# Editing a nanobody against a DUF7662 protein

The target is a DUF7662 domain-containing protein from Chloroflexota, or possibly one domain of it: MMAGKYTPLENYLRDLPTTQREITLSFQQIEKILNSNLPSSAYEDRRWWDHEKEGNHVNGRSWTNAGWKIDEVNFKKEQVKLVRVG

The starting nanobody, numbered sequentially along its chain, is: QWQLVESGGGLVQAGGSLRLSCTASGFTVGSVSMGWYRQTAGNEREWVAFIPSDGFTFYADSVKGRFTISRDNAKNTVYLQMNSLKPEDTAVYYCAATRTSGGLRREYWGQGTPVTVSS

All structures and binding effects here are predictions rather than measurements, and they may be mistaken.

## R105→Q

If we introduce R105→Q, should we expect the binder to improve?

No, expect a steep decline. In the parent sequence, R105 in CDR3 hydrogen-bonds to the backbone of target R14 and L16. With glutamine, no reliable binding arrangement emerges. Arginine's long reach and hydrogen-bond donors probably suit this stretch of backbone, and R105 stays.

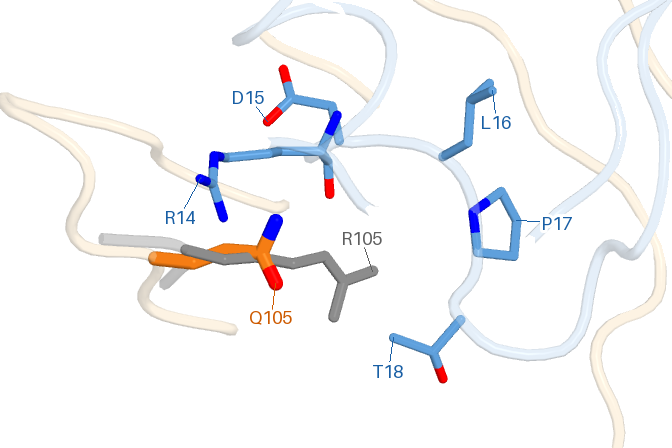
R105→Q is laid onto the parent's pose near target R14, D15 and L16, with the old side chain gray, the new one orange and target residues blue. Throughout, dashed lines are the polar contacts of just the one model drawn; the text follows the consensus of the predictions, so the two can differ.

## F50→L, F56→Y and G103→Q

After F50→L, F56→Y and G103→Q, does the binder hold the target more or less avidly?

Far less avidly, the prediction says. In the parent's CDR2, F50 rests against target D15, L16 and P17, and F56 against target Q29, while G103 in CDR3 grazes target R14. The new design cannot be placed with confidence. Losing the broad ring at 50 may matter, but no edit is isolated, and none is kept.

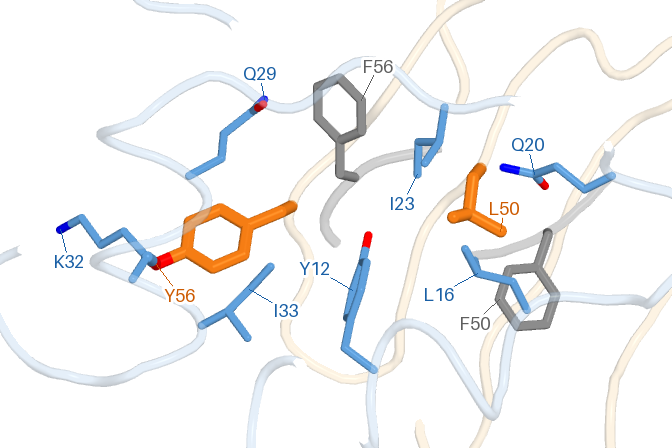
F50→L and F56→Y appear with target Y12, L16, I23 and Q29.

## P52→E, F56→S and T98→V

Which way does affinity move with P52→E, F56→S and T98→V?

Sharply downward, as modelled. The parent's P52, F56 and T98 lie against target Y12, Q29 and D15 respectively. The design finds no convincing fit and is dropped. Charged glutamate may be a poor substitute for proline beside an aromatic ring, though the other edits could contribute.

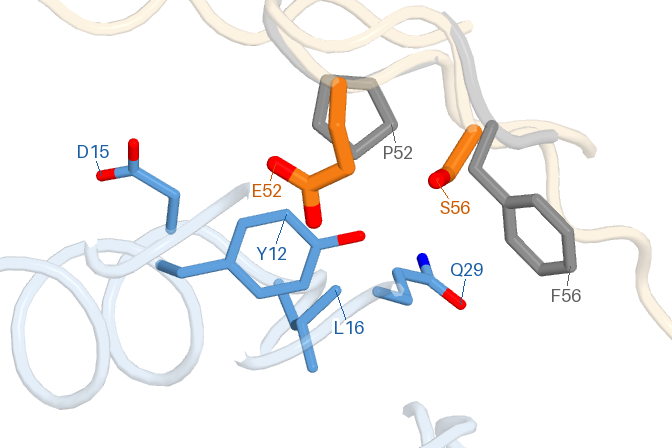
P52→E and F56→S are overlaid on the parent's pose near target Y12 and Q29.

## F56→G

Should we expect F56→G to help?

No, expect a large loss. Glycine removes the side chain that meets target Q29, and the binder's placement becomes uncertain. Lost contact surface or a floppier CDR2 could be responsible in this sequence context. The parent sequence stands.

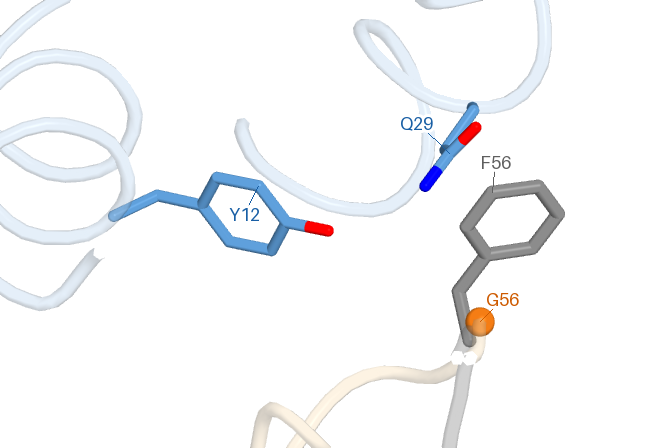
F56→G is overlaid on the parent's pose beside target Y12 and Q29.

## D54→V

Is binding tighter or looser after D54→V?

Apparently neither, since predicted binding is about the same. D54 in CDR2 leans on target Y12, whereas valine only brushes Y12 and I33. Elsewhere, binder F58 reaches target Q20, and the binder's G103 backbone hydrogen-bonds to target R14. These changes may offset one another, and the edit is not adopted.

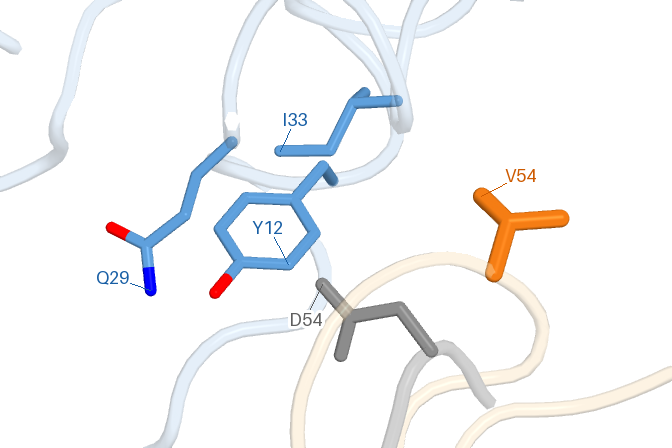
D54→V is shown with target Y12, Q29 and I33.

## S33→V and F56→T

Where does affinity go with S33→V and F56→T?

Downward, by prediction. S33 in CDR1 hydrogen-bonds to target D15, which valine's side chain cannot do, and threonine replaces the ring beside target Q29. No dependable complex emerges to show which matters more, and both edits are discarded.

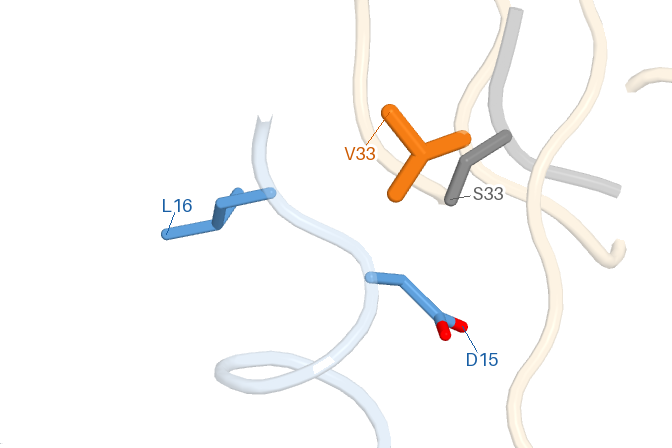
S33→V is shown beside target D15 and L16.

## T100→S

If we introduce T100→S, should the binder improve?

Yes, improvement is expected. Like threonine, serine at this CDR3 position sits against target N11 and R14 and hydrogen-bonds to target D15 through both backbone and side chain. Binder R105 now also lies against target R14 and bonds to the D15 backbone. Shedding a methyl group while keeping the hydroxyl may let the loop settle closer. This design becomes the parent sequence.

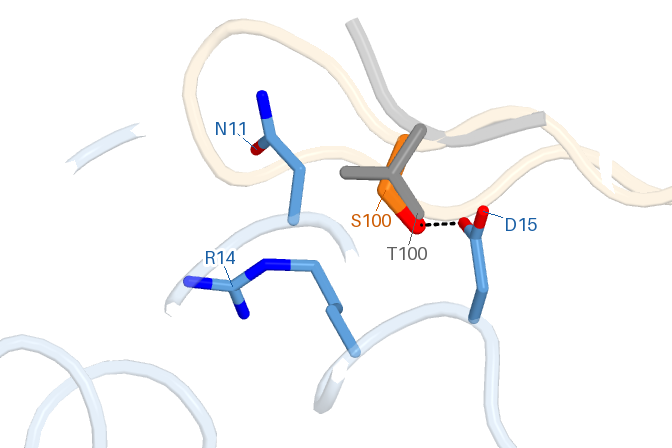
T100→S is shown with target N11, R14 and D15.

## T98→M and S100→T

After T98→M and S100→T, does the binder bind more or less avidly?

Less avidly, according to the prediction. Methionine touches target D15 as T98 does, and position 100 keeps its partners. However, binder R105 loses its new contacts with target R14 and D15. Restoring the methyl at 100 plausibly undoes the earlier gain, leaving methionine's effect unclear. Neither edit is kept.

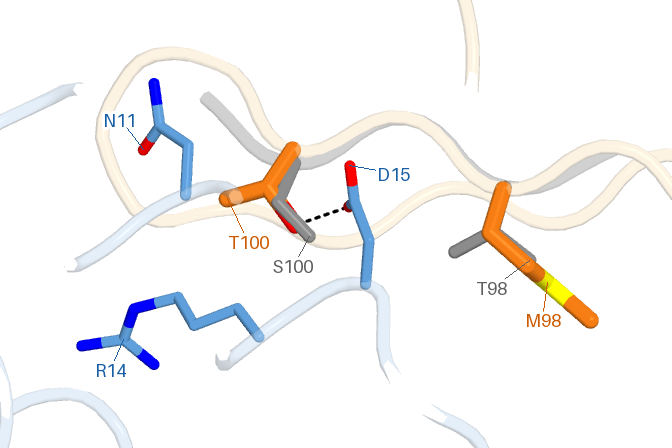
S100→T and T98→M appear with target N11, R14 and D15.

## S33→G and F50→I

In which direction do S33→G and F50→I move affinity?

Far downward, as computed. Glycine removes the hydroxyl that bonds to target D15, and isoleucine replaces the flat ring spanning target D15, L16 and P17. Either loss could explain why the design has no well-defined position on the target. The parent sequence is unchanged.

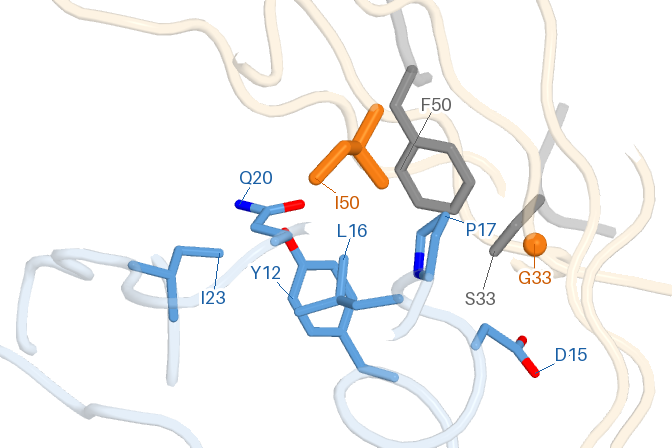
F50→I and S33→G appear with target D15, L16 and P17.

## F56→S, F58→L and R99→W

Should we expect a better binder from F56→S, F58→L and R99→W?

Yes, a gain is predicted. Binder position 56 trades contact with target Q29 for a hydrogen bond to target Y12, and leucine at 58 preserves the nonpolar contact with target I23. W99 in CDR3 only skims target D15, as arginine does. The binder's G103 backbone gains a bond to target R14, while its S33 lets go of target D15.

A ring at 56 is thus dispensable in this combination, although no single edit can be credited. All three enter the parent sequence.

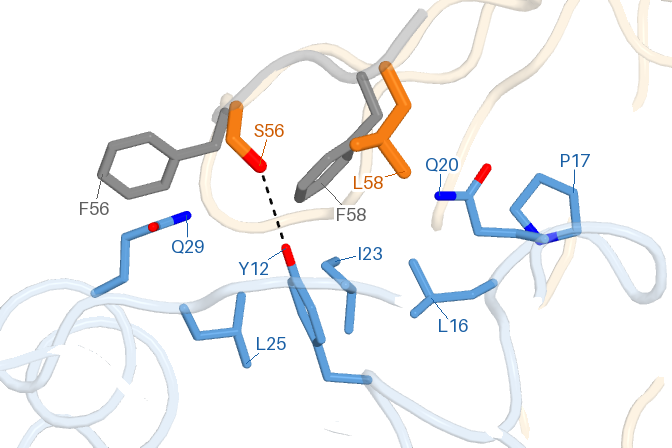
F58→L and F56→S appear with target Y12, I23 and Q29.

## G30→S, S31→T and T98→V

Does binding strengthen or weaken after G30→S, S31→T and T98→V?

It is predicted to weaken greatly. The parent's G30 and S31 in CDR1 make no lasting target contact, and its T98 touches target D15. The design yields no trustworthy complex, so the contacts cannot identify the cause. The edits are set aside.

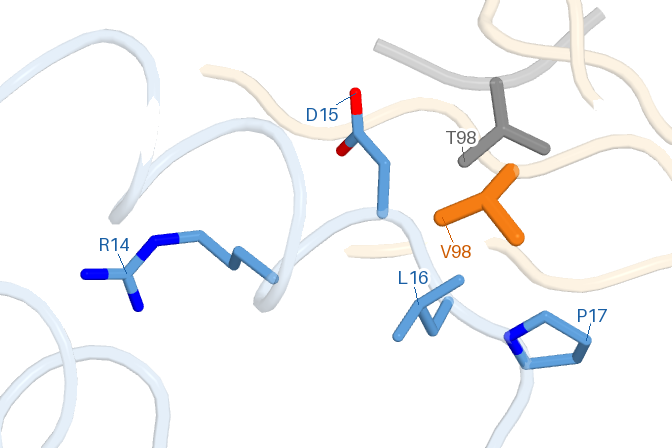
T98→V is shown with target R14, D15, L16 and P17.

## D54→N, F58's successor L58→E and L104→F

Which way does affinity move with D54→N, L58→E and L104→F?

Steeply downward, in the model. Binder position 54 swaps packing against target Y12 and I33 for a bond to the I33 backbone. Binder E58 still meets target I23 and bonds to target Y12, which binder S56 releases. Position 104 in CDR3 hardly reaches target R14 either way.

Placing a charge beside nonpolar I23 may cost more than is repaid by new hydrogen bonds, including those from binder S33 and T98 to target D15. That effect is not isolated, and the parent sequence stays.

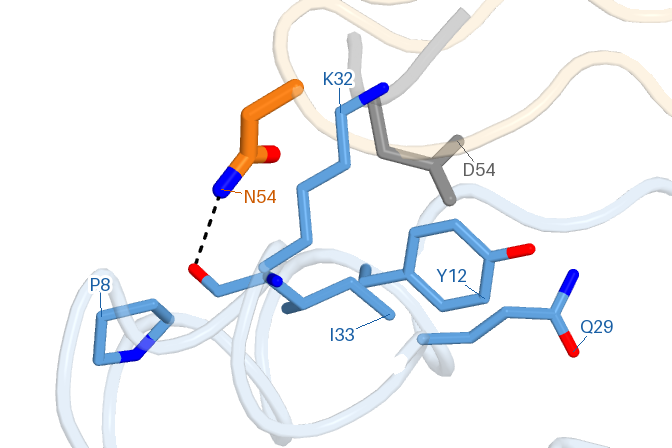
D54→N is shown with target Y12, Q29, K32 and I33.

## S31→T and T98→V

If we introduce S31→T and T98→V, should we expect improvement?

No, expect a large decline. Binder T31 makes no steady contact, while V98 touches target P17 as well as D15. The whole binder shifts: its W47 and F50 leave target P17 and its P52 leaves target Y12, although its Y37 reaches P17 and its S33 regains D15. The disturbed packing may explain the loss, and the pair is rejected.

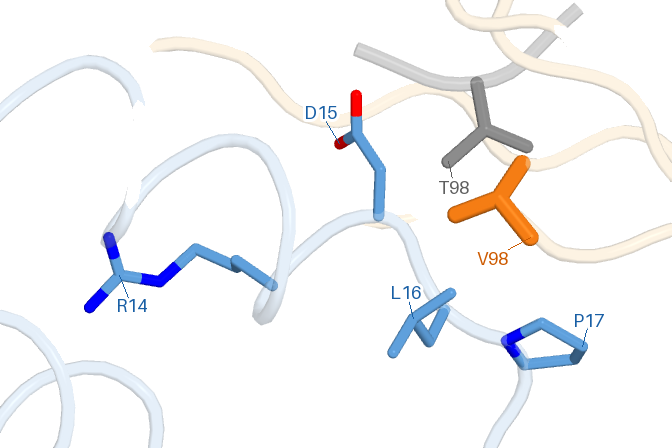
T98→V appears near target D15, L16 and P17.

## T98→V and R106→Y

After T98→V and R106→Y, is the target held more or less avidly?

More avidly, the prediction suggests. Valine keeps the contact with target D15, and CDR3 position 106 has no steady partner before or after. Binder D54 and S56 lose contacts with target Y12, and binder R105 with target T18, so the contacts do not explain the gain. Valine at 98 seems to fare differently depending on the edits that accompany it. Both edits join the parent sequence.

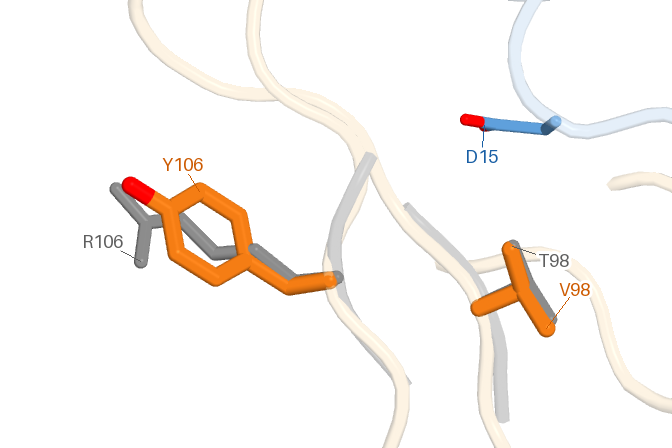
T98→V and R106→Y are shown with target D15.

## S53→R

Where does affinity go with S53→R?

Upward, as modelled. Neither residue at this CDR2 position makes sustained contact with the target. However, binder S33 recovers its packing and hydrogen bond with target D15, and binder D54 bonds to target Q29. The benefit may be indirect, through loop shape or overall charge. The edit is carried forward.

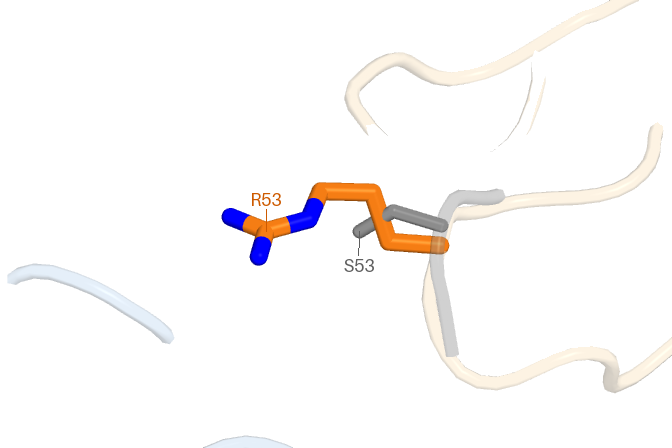
S53→R is shown with no target residue close enough to draw.

## F50→M, L58→N and R105→K

Should F50→M, L58→N and R105→K improve the binder?

No, expect a severe drop. The edits remove the ring over target D15, L16 and P17, put a polar group where leucine meets target I23, and replace the arginine bonded to the target's R14 and D15 backbone. No credible binding mode remains. Lysine keeps the charge but may miss arginine's forked bonding geometry, though any of these edits could be responsible. None is retained.

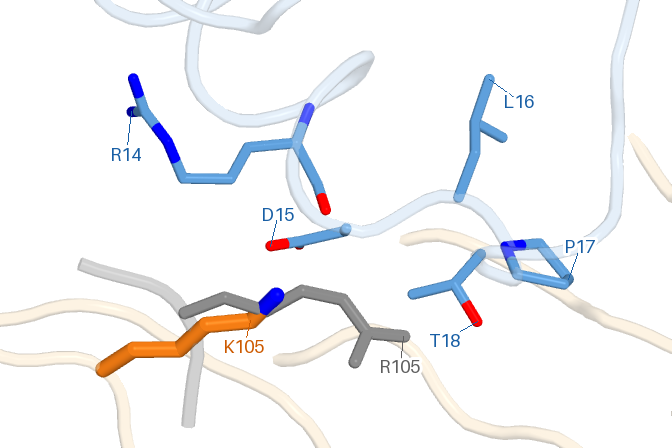
R105→K is overlaid on the parent's pose near target R14, D15 and L16.

## R105→D

Does the binder grip more or less firmly after R105→D?

Much less firmly, by prediction. Short, negative aspartate cannot donate arginine's hydrogen bonds to the backbone of target R14 and D15, and it may be repelled by D15. The design has no reliable placement, so R105 remains.

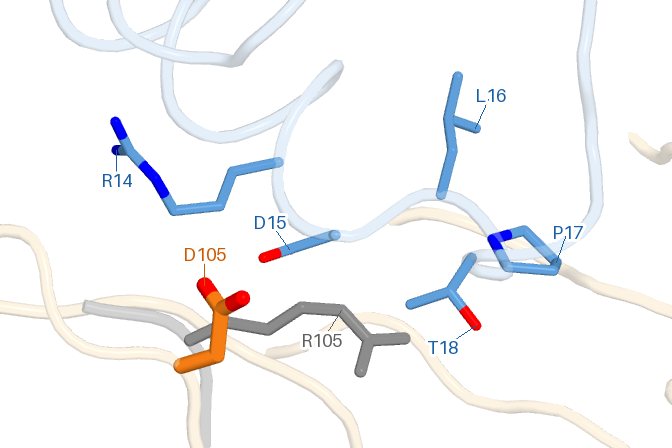
R105→D is overlaid on the parent's pose near target R14, D15 and L16.

## L58→D and R105→Y

In which direction does affinity move with L58→D and R105→Y?

Strongly downward, as computed. Aspartate brings charge to the nonpolar contact with target I23, and tyrosine is unlikely to reproduce arginine's bonds to the target backbone. The bound arrangement is uncertain and the effects cannot be separated. Both edits are dropped.

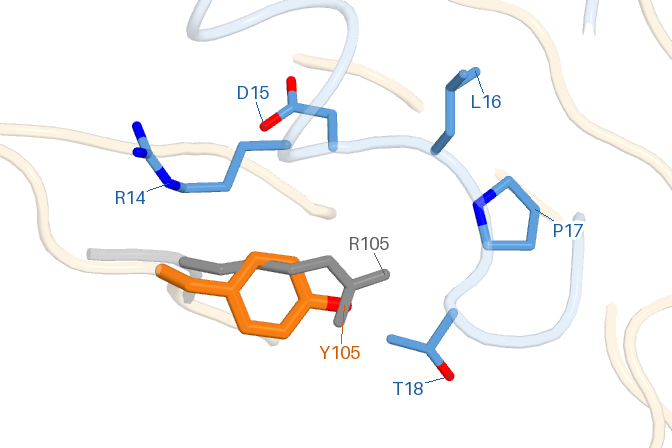
R105→Y is overlaid on the parent's pose near target R14, D15 and L16.

## G103→E

If we introduce G103→E, should we expect a better binder?

No, expect no meaningful change. The hydrogen bond to target R14 comes from the binder's backbone and survives the edit. Glutamate lands near the like-charged target E10, with no evident net penalty. The parent sequence keeps glycine.

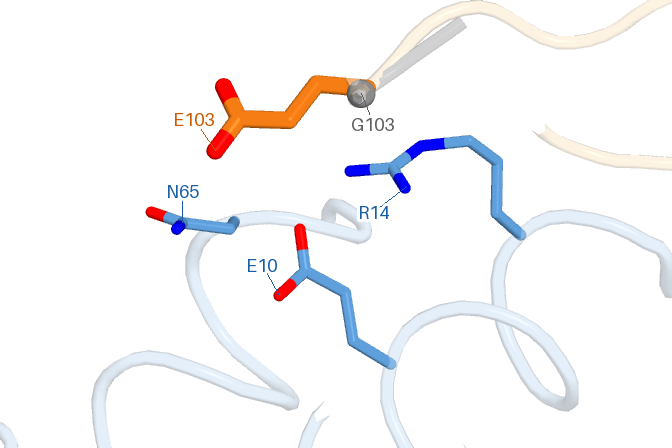
G103→E is shown with target E10, R14 and N65.

## What does this target want from a binder?

The best design carries S53→R, F56→S, F58→L, T98→V, R99→W, T100→S and R106→Y. It is predicted to bind far better than the starting nanobody, and its interface is modelled with confidence.

Its sequence is: QWQLVESGGGLVQAGGSLRLSCTASGFTVGSVSMGWYRQTAGNEREWVAFIPRDGSTLYADSVKGRFTISRDNAKNTVYLQMNSLKPEDTAVYYCAAVWSSGGLRYEYWGQGTPVTVSS

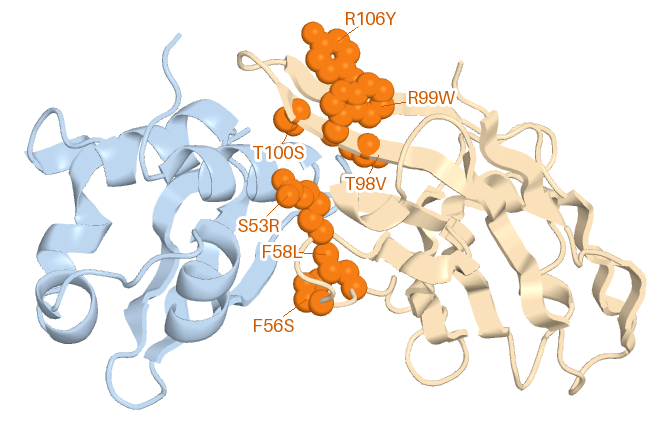
The final complex shows the target in pale blue and the binder in pale orange, with side chains that differ from the start as orange spheres.

The predictions favor a binder that surrounds target R14 and D15 with hydrogen bonds. Binder R105 engages their backbone, the small hydroxyl side chains of S33 and S100 meet D15, and the G103 backbone meets R14. At 100, serine is preferred to threonine.

Around that polar center, they favor nonpolar packing. Binder W47 and F50 cover target P17, P52 meets target Y12, and L58 meets target I23. At the edge, the binder's polar D54 and S56 bond to target Q29, though valine at 54 is tolerated in the starting sequence. Arginine at 53 helps without direct contact, while S56, L58, V98, W99 and Y106 are supported only in combination.

The clearest things to avoid are replacing binder R105 and, at least in the starting sequence, cutting position 56 down to glycine. With less certainty, because these edits come in groups, the predictions also disfavor removing the ring at 50 or the hydroxyl at 33, putting polar or charged residues at 58, and pairing T31 with V98.